Biochemist: A glutamate flanked by hydrophobic side chains marks a helical site on our target, a chromosomal replication initiator DnaA C-terminal domain-containing protein.

The target sequence is MITAKFRTPRQNLLKRKPLFVDQDIINNLVSKVSKACNIDAKLITKKGRYRPQVLARNMCFYILHVHYKQKAAQIAPYFHRDRTTVLHGINTFVNDVEVVPFYMEQYTEVRSKIKIPKLYSENY

The starting nanobody is DVQLVESGGGLVQPGGSLRLSCAASESISGYFFLAWYRQGPGEQRELVAVIESDGSTNYADSVKGRFTISRDNAKNMVYLLMSNLRPEDTAVYYCNRLFRDPWGQGTQVTVSS

This is the structural model for those sequences.
Amino acid sequence: MITAKFRTPRQNLLKRKPLFVDQDIINNLVSKVSKACNIDAKLITKKGRYRPQVLARNMCFYILHVHYKQKAAQIAPYFHRDRTTVLHGINTFVNDVEVVPFYMEQYTEVRSKIKIPKLYSENY
Amino acid sequence: DVQLVESGGGLVQPGGSLRLSCAASESISGYFFLAWYRQGPGEQRELVAVIESDGSTNYADSVKGRFTISRDNAKNMVYLLMSNLRPEDTAVYYCNRLFRDPWGQGTQVTVSS
Repeated sequence: MITAKFRTPRQNLLKRKPLFVDQDIINNLVSKVSKACNIDAKLITKKGRYRPQVLARNMCFYILHVHYKQKAAQIAPYFHRDRTTVLHGINTFVNDVEVVPFYMEQYTEVRSKIKIPKLYSENY
Repeated sequence: DVQLVESGGGLVQPGGSLRLSCAASESISGYFFLAWYRQGPGEQRELVAVIESDGSTNYADSVKGRFTISRDNAKNMVYLLMSNLRPEDTAVYYCNRLFRDPWGQGTQVTVSS
């Protein structure tokens, strides 16, 4: 295995104290991603490798990690995945946004609609 | 491929400030995610700050409130303003596109009395 082909996502993730996030916050994010990506919200959390489903799910992983300050281990259970899958998904998302303009547009739309709970951020 | 060259490191006392610069060989306006990383002695490289194309920023907890990432697309520059520096901030600092290889040589920051 060529270990230098991809930076391992663990070494590249922000080391952050998690904000409080619950299933309602997850559902709200998934709904926004569902609308922006024009994909059924249930498909975002389901197992599967259908390209739009994977892209939307990875967007959720990135937003939860970077904007909501969640660790990959805390994200994974909400999506019935393991930590390693979340880490790889975040890395894939970043690549996809930079190489696929349509995906960049979808992310920009979601970003404009997410409201980060300032109270949670201020408590850390 | 774009070349990103870090500069502005040096020796500074605890509580001091430095501004790191990252000069790109090509336009960075198309790079949606830009970041600063650091690698301390005997440590793994860690991501410390991310800036997105609209100026949105995110930081590791260890540097939140003390470091500010910024970008100037017109000048093809990325910056890291570091304030209230601590000995544990001692590291080689790298600028890169988020989650991309290869890495530049970095710029050494040493915080010591």

Numbering is sequential along each chain, with no antibody scheme. How do they meet?

Structural biologist: Every structure and binding outcome here is computed, not measured. The target's Glu98 hydrogen-bonds to the nanobody's CDR1 backbone and forms salt bridges with Arg97 and Arg100 of CDR3. Both loops cover hydrophobic surface around the target's Tyr62 and Val94, while CDR2 carboxylates meet its Arg111.

Biochemist: Any binding penalty from the nanobody substitutions Ser53→Gly/Asn58→Thr?

Structural biologist: None; the prediction is a bonus, making this the best design so far. In CDR2, position 58 trades packing on target Val66 for a hydrogen bond to His67, while 53 has no steady contact either way. The pose shifts and Asp54 loses its salt bridge to target Arg111. Neither substitution can be credited alone.

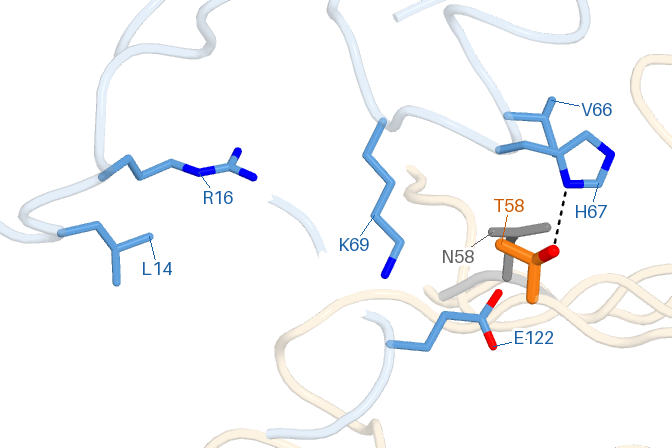
Asn58→Thr near target Val66, His67 and Lys69, with the old side chain gray, the new orange and target residues blue. Throughout, dashed lines are the polar contacts of just the one model drawn; the text follows the consensus of the predictions, so the two can differ.

Biochemist: How does Thr58→Arg/Arg97→Lys compare with that design?

Structural biologist: It probably underperforms by far. Arg58 keeps the bond to target His67 and adds packing, but Lys97 loses the salt bridge to target Glu98. Lysine may lack the reach and geometry of arginine's guanidinium.

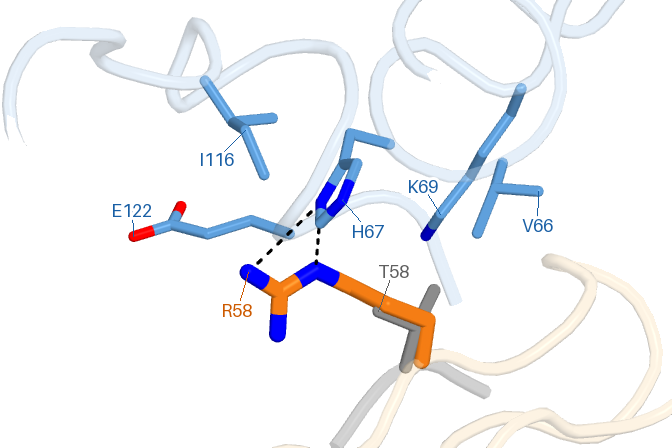
Thr58→Arg near target Val66 and His67.

Biochemist: Describe how Leu98→Ile/Phe99→Leu/Asp101→Glu binds.

Structural biologist: More tightly, by prediction, so all three CDR3 substitutions carry forward. Ile98 adds target Val66 and Val94 to leucine's contact with Tyr62. Position 99 leaves target Tyr62, Val66 and Ile90 for His65 and Leu87, and 101 still has no steady partner. The pose shifts, Thr58 loses its bond, and framework Tyr37 and Leu47 reach target His65 and Val66. The reshaped loop may let the framework settle closer.

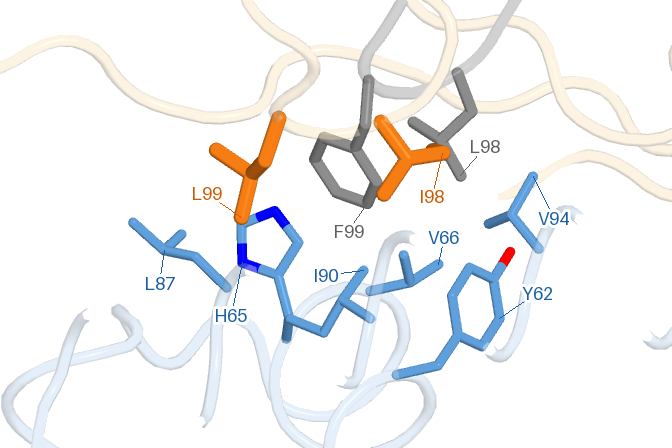
Leu98→Ile and Phe99→Leu among target Tyr62, His65, Val66, Leu87 and Val94.

Biochemist: Would you keep or drop Tyr31→Thr/Phe33→Val/Asp54→Glu?

Structural biologist: Drop it; predicted binding suffers badly, with no reliable pose. Tyr31 only grazes the target, but Phe33 in CDR1 spans its Tyr62, Val94, Val97, Glu98 and Tyr107, perhaps too much for valine to cover. Asp54, paired with target Arg111 again in the best design so far, changes too.

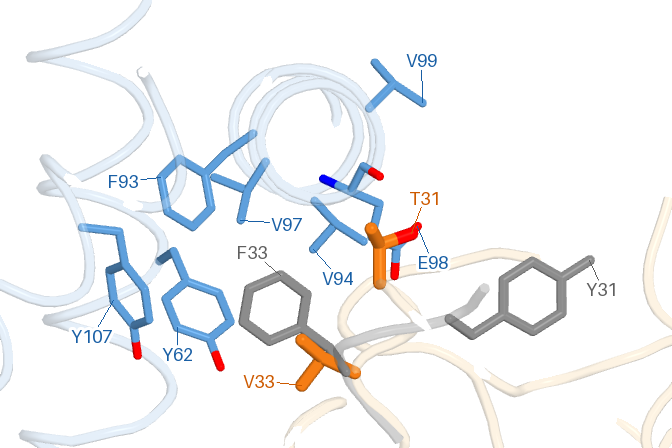
Phe33→Val and Tyr31→Thr laid onto the earlier pose, near target Val94 and Glu98.

Biochemist: Which binds more tightly, Phe33→Ile/Leu99→Ile/Arg100→His or the best design so far?

Structural biologist: The best design so far, by a wide predicted margin; the variant finds no convincing placement. Two packing side chains become beta-branched, and histidine may be too short for Arg100's hydrogen bonds to target Asn95 and the Asn91 backbone.

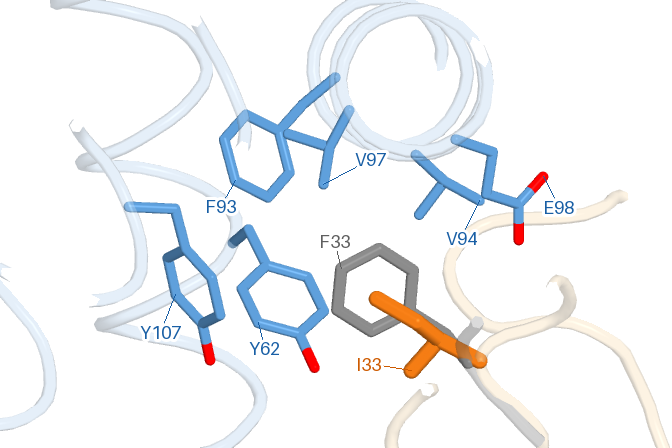
Phe33→Ile laid onto the earlier pose, near target Tyr62, Val94 and Val97.

Biochemist: Your verdict on Val50→Ser/Ile98→Tyr: help, hindrance or neither?

Structural biologist: A predicted hindrance. Serine in CDR2 nearly loses valine's contact with target Val66. Tyr98 leaves target Tyr62, Val66 and Val94 for His65, Ile90 and Asn91, and the shifted pose breaks Phe33's backbone bond to target Glu98. A new hydrogen bond to His65 apparently cannot compensate.

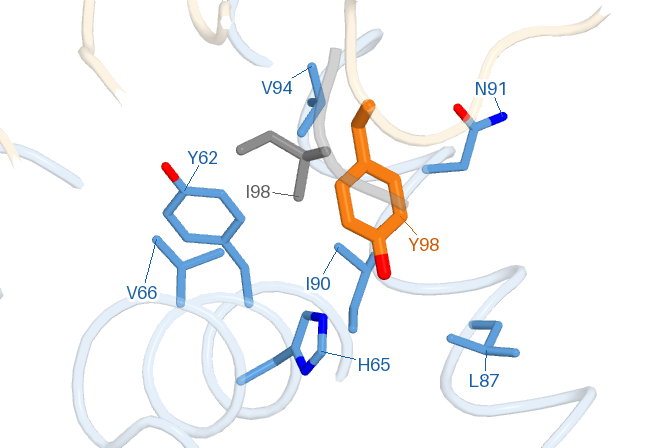
Ile98→Tyr near target His65, Ile90 and Asn91.

Biochemist: Any penalty from Glu52→Trp/Arg100→His?

Structural biologist: Yes, a heavy predicted one, and the pose is uncertain. Glu52 in CDR2 hydrogen-bonds to target Tyr62 and Tyr107 and pairs with Arg111, a job for a carboxylate that tryptophan lacks. Arg100's bonds are also at stake.

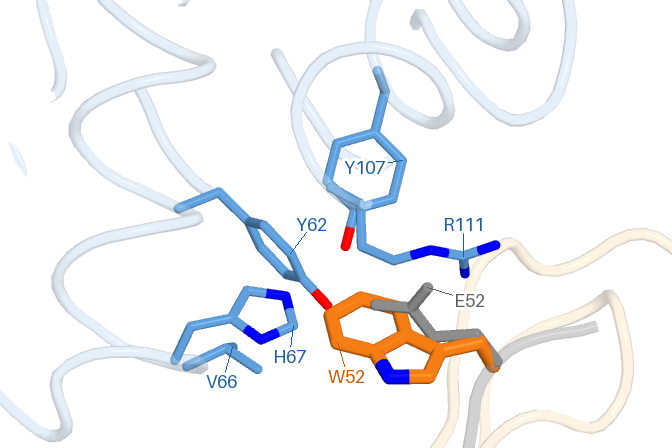
Glu52→Trp laid onto the earlier pose, near target Tyr62, Tyr107 and Arg111.

Biochemist: Evaluate Phe33→Tyr/Tyr59→Pro/Ile98→Val.

Structural biologist: It probably falls far short, with no dependable pose. Tyr33 brings a hydroxyl to a largely hydrophobic patch, and Val98 offers less packing surface. Tyr59 only brushes target Lys69, but proline could distort the strand at the end of CDR2.

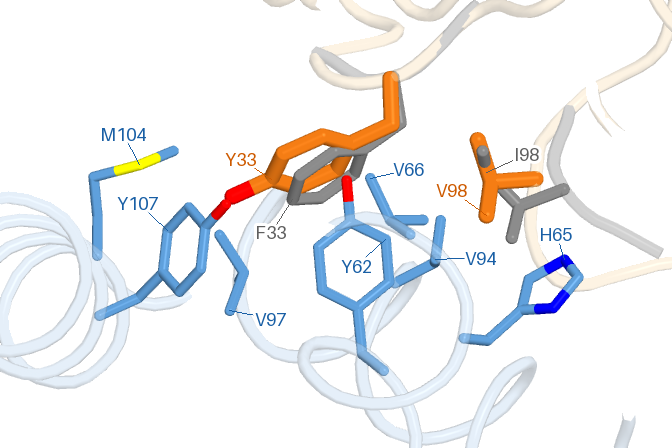
Phe33→Tyr and Ile98→Val laid onto the earlier pose, near target Tyr62 and Val94.

Biochemist: How does Phe32→Tyr/Asp54→Ser/Leu99→Phe bind?

Structural biologist: Far more weakly, in the prediction, and without a settled pose. Phe32 in CDR1 lies against target Glu98 and Met104 and gains only a hydroxyl. Serine cannot form a salt bridge with target Arg111, and 99 grows bulkier beside target His65 and Leu87. The causes can't be separated.

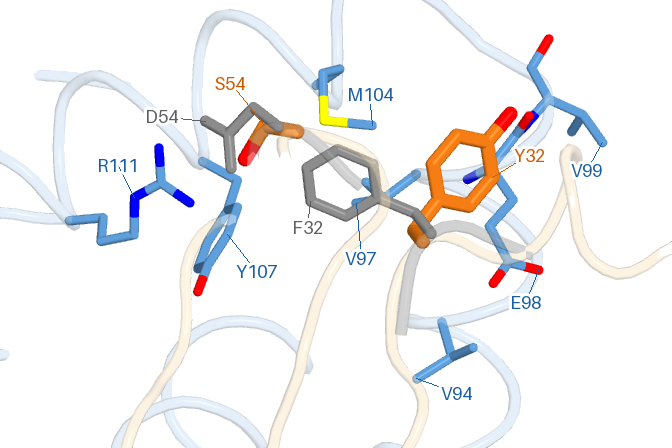
Phe32→Tyr and Asp54→Ser laid onto the earlier pose, near target Met104 and Arg111.

Biochemist: Keep or drop Phe33→Met/Ile98→Leu?

Structural biologist: Either way; predicted binding hardly shifts, so the best design so far stays. Met33 retains only target Tyr62 and Val94, while Leu98 trades target Val66 and Val94 for His65 and Ile90. Phe32 gains target Tyr62, Phe93 and Val94, perhaps covering for the lost ring.

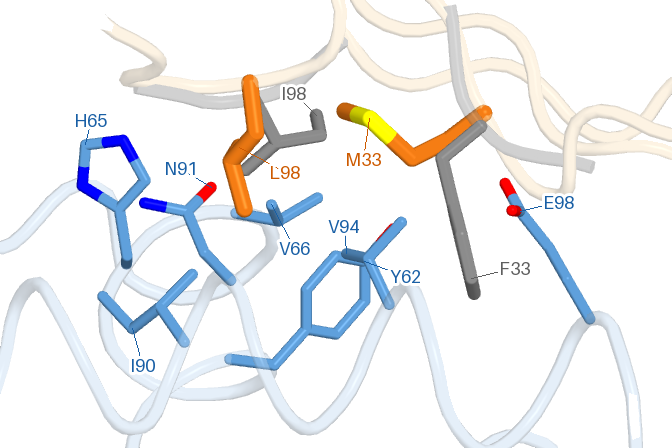
Phe33→Met and Ile98→Leu near target Tyr62, Ile90 and Val94.

Biochemist: Which is tighter, Phe32→Lys/Thr58→Asn/Ile98→Leu or the best design so far?

Structural biologist: Neither; they look equivalent in prediction, and nothing carries forward. Lys32 keeps the backbone bond to target Glu98, which needs no particular side chain. Asn58 hydrogen-bonds to target His67 and Lys69, which threonine only skims. Those gains may offset Leu98 losing target Val66 and Phe33 losing target Glu98 and Tyr107.

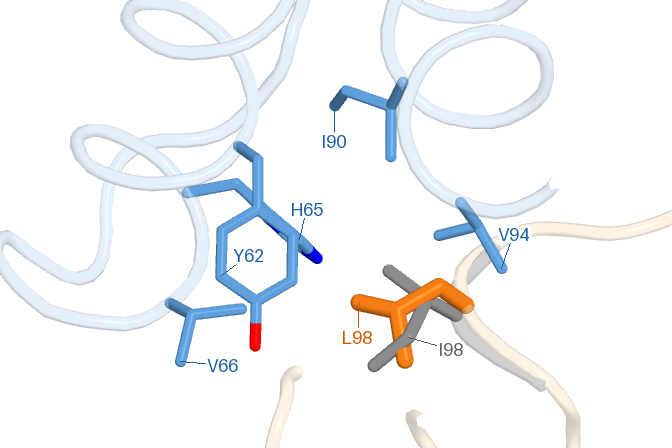
Ile98→Leu near target Tyr62, Val66 and Val94.

Biochemist: Your verdict on Gly30→Leu/Val50→Leu?

Structural biologist: A major predicted hindrance, with no trustworthy pose. Gly30 scarcely meets target Glu98, but may allow a CDR1 conformation that leucine resists. Leu50 may fit less well than valine against target Val66.

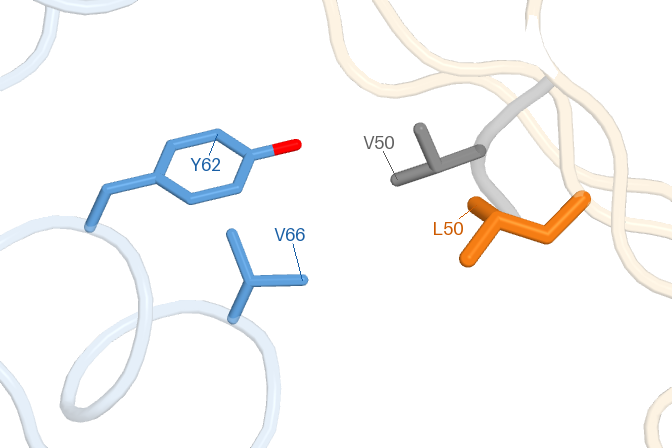
Val50→Leu near target Tyr62 and Val66.

Biochemist: Any penalty from Glu52→Asp/Tyr59→Trp?

Structural biologist: Yes, a large one is predicted. Asp52 still pairs with target Arg111 but loses the hydrogen bonds to Tyr62 and Tyr107, suggesting that length matters as well as charge. Trp59 finds no lasting partner. The pose shifts, breaking Phe33's and Tyr37's bonds to the target.

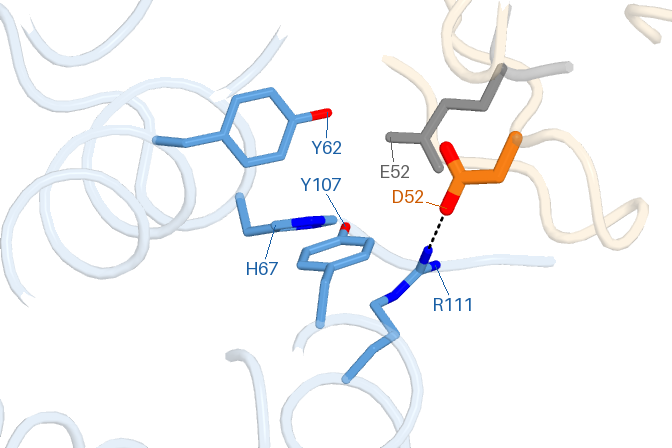
Glu52→Asp near target Tyr62, Tyr107 and Arg111.

Biochemist: Evaluate Val50→Ile/Thr58→Arg/Leu99→Ile.

Structural biologist: It probably underperforms. Ile50 adds target Tyr62, Arg58 bonds to target His67, and Ile99 adds target Ile90, all while the old packing survives. The contacts don't explain the decline.

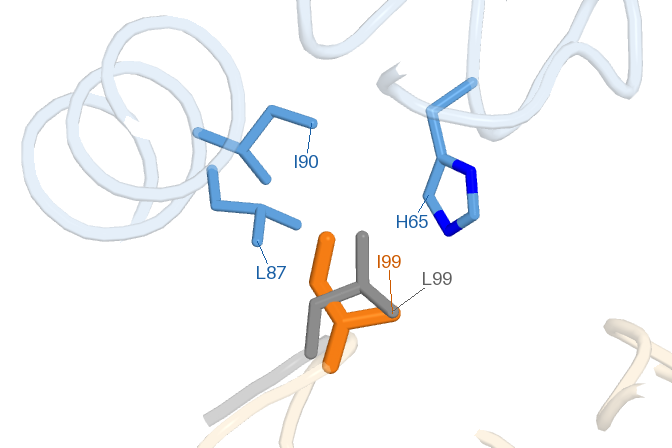
Leu99→Ile near target His65, Leu87 and Ile90.

Biochemist: Describe how Phe32→Leu/Arg97→Ser binds.

Structural biologist: Much more weakly, as modelled, with no clear pose. Leucine removes the ring against target Glu98 and Met104, and serine removes the charge paired with Glu98. Since 32 can accept lysine, I suspect the lost salt bridge.

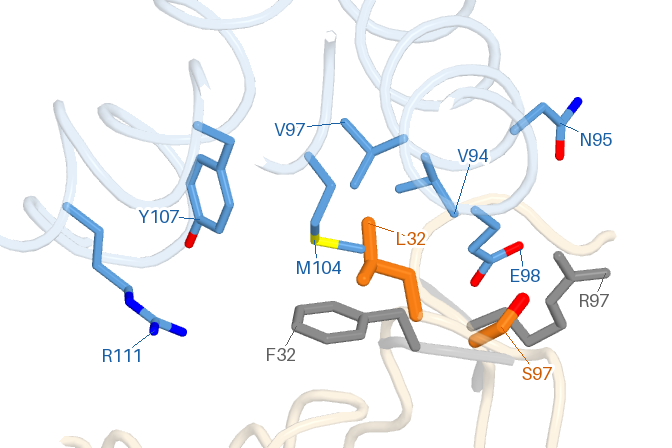
Phe32→Leu and Arg97→Ser laid onto the earlier pose, near target Glu98 and Met104.

Biochemist: Keep or drop Gly30→Asp/Arg100→Tyr?

Structural biologist: Drop it; predicted binding falls sharply. Tyr100 loses arginine's bonds to target Asn91 and Asn95, although Arg97 picks up the latter. Asp30, like glycine, makes little contact, but puts a negative charge near target Glu98, which may repel it. Tyr37 also loses its bond to target His65.

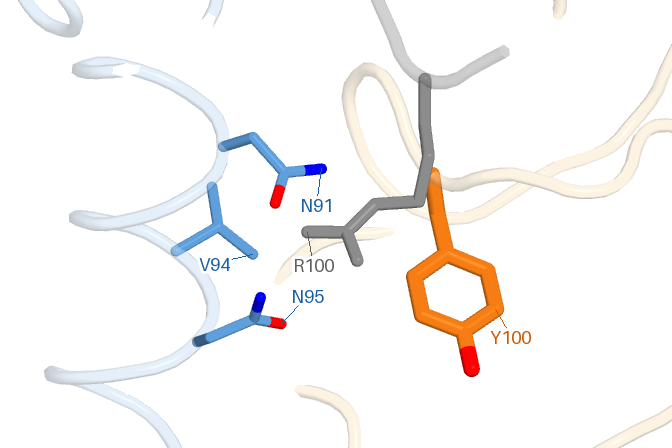
Arg100→Tyr near target Asn91 and Asn95.

Biochemist: Which is tighter, Thr58→Asn/Leu99→Phe or the best design so far?

Structural biologist: The best design so far, by prediction. Asn58 again bonds to target His67 and Lys69, and Phe99 adds target Ile90 to His65 and Leu87, so the contacts offer no explanation. Asn58 also appears in a neutral variant, which tentatively points to phenylalanine.

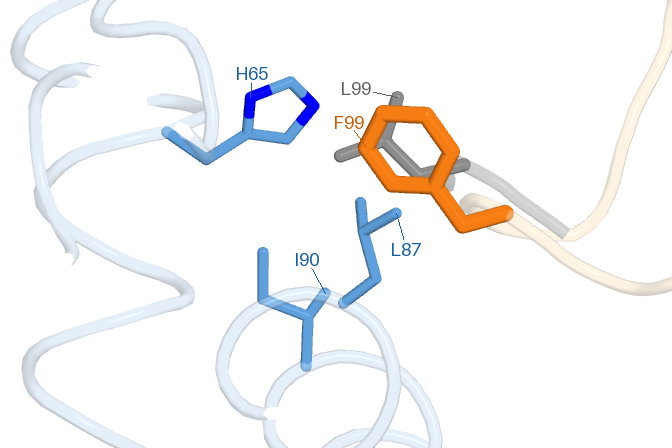
Leu99→Phe near target His65, Leu87 and Ile90.

Biochemist: Your verdict on Phe32→Asp/Asp54→Glu?

Structural biologist: A severe predicted hindrance, leaving the pose unresolved. Asp32 replaces a ring beside target Glu98 and Met104 with a potentially repulsive carboxylate. Glu54 keeps its charge, but its extra length may suit target Arg111 poorly.

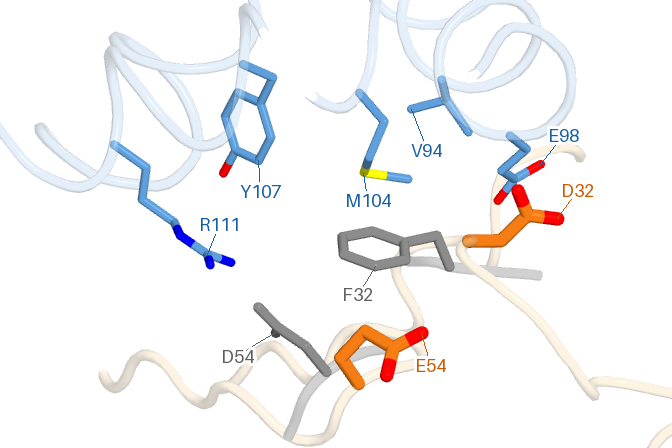
Phe32→Asp and Asp54→Glu laid onto the earlier pose, near target Glu98 and Arg111.

Biochemist: Any penalty from Phe32→Tyr/Phe33→Met?

Structural biologist: None; a bonus is predicted, and both carry forward. Tyr32 keeps target Glu98 and Met104 and adds Val97. Met33 gives up target Glu98 and Tyr107 but holds Tyr62, Val94 and Val97. Thr58 gains a bond to target Lys69, and Ile98 reaches target Ile90. Flexible methionine may let the neighbouring ring settle, though neither substitution appears alone.

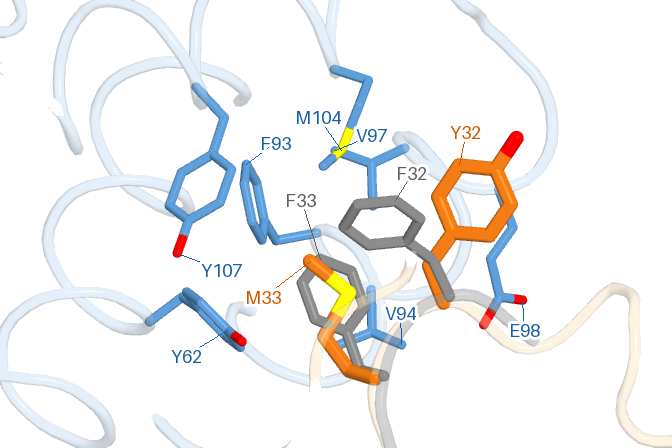
Phe32→Tyr and Phe33→Met near target Tyr62, Val97, Glu98 and Met104.

Biochemist: Which design is best overall?

Structural biologist: That last variant, with a confidently modelled interface and far better predicted binding than the start. It carries Phe32→Tyr/Phe33→Met/Ser53→Gly/Asn58→Thr/Leu98→Ile/Phe99→Leu/Asp101→Glu.

Its sequence is DVQLVESGGGLVQPGGSLRLSCAASESISGYYMLAWYRQGPGEQRELVAVIEGDGSTTYADSVKGRFTISRDNAKNMVYLLMSNLRPEDTAVYYCNRILREPWGQGTQVTVSS

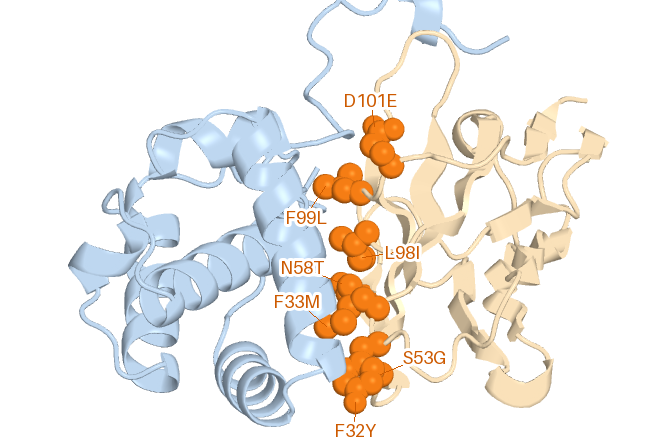
The final complex, with the target pale blue, the nanobody pale orange and side chains differing from the start as orange spheres.

Biochemist: What does this target want from a binder?

Structural biologist: The predictions favor a hydrophobic centre with well-placed polar partners around it. Met33 and Ile98 cover target Tyr62 and Val94, Tyr32 lies against target Val97, Glu98 and Met104, and Val50, Leu99 and framework Tyr37 and Leu47 enclose target His65 and Val66. Around them, Arg97 pairs with target Glu98, Arg100 bonds to target Asn91 and Asn95, and Glu52 and Asp54 meet target Arg111, with Glu52 also reaching Tyr62 and Tyr107.

They disfavor replacing those charged residues, even conservatively, or losing Gly30. They also lean against an acid at 32, beta-branching at 33, arginine at 58, tyrosine at 98, and isoleucine or phenylalanine at 99. These are inferences from combined substitutions, and extra contacts alone do not reliably improve predicted binding.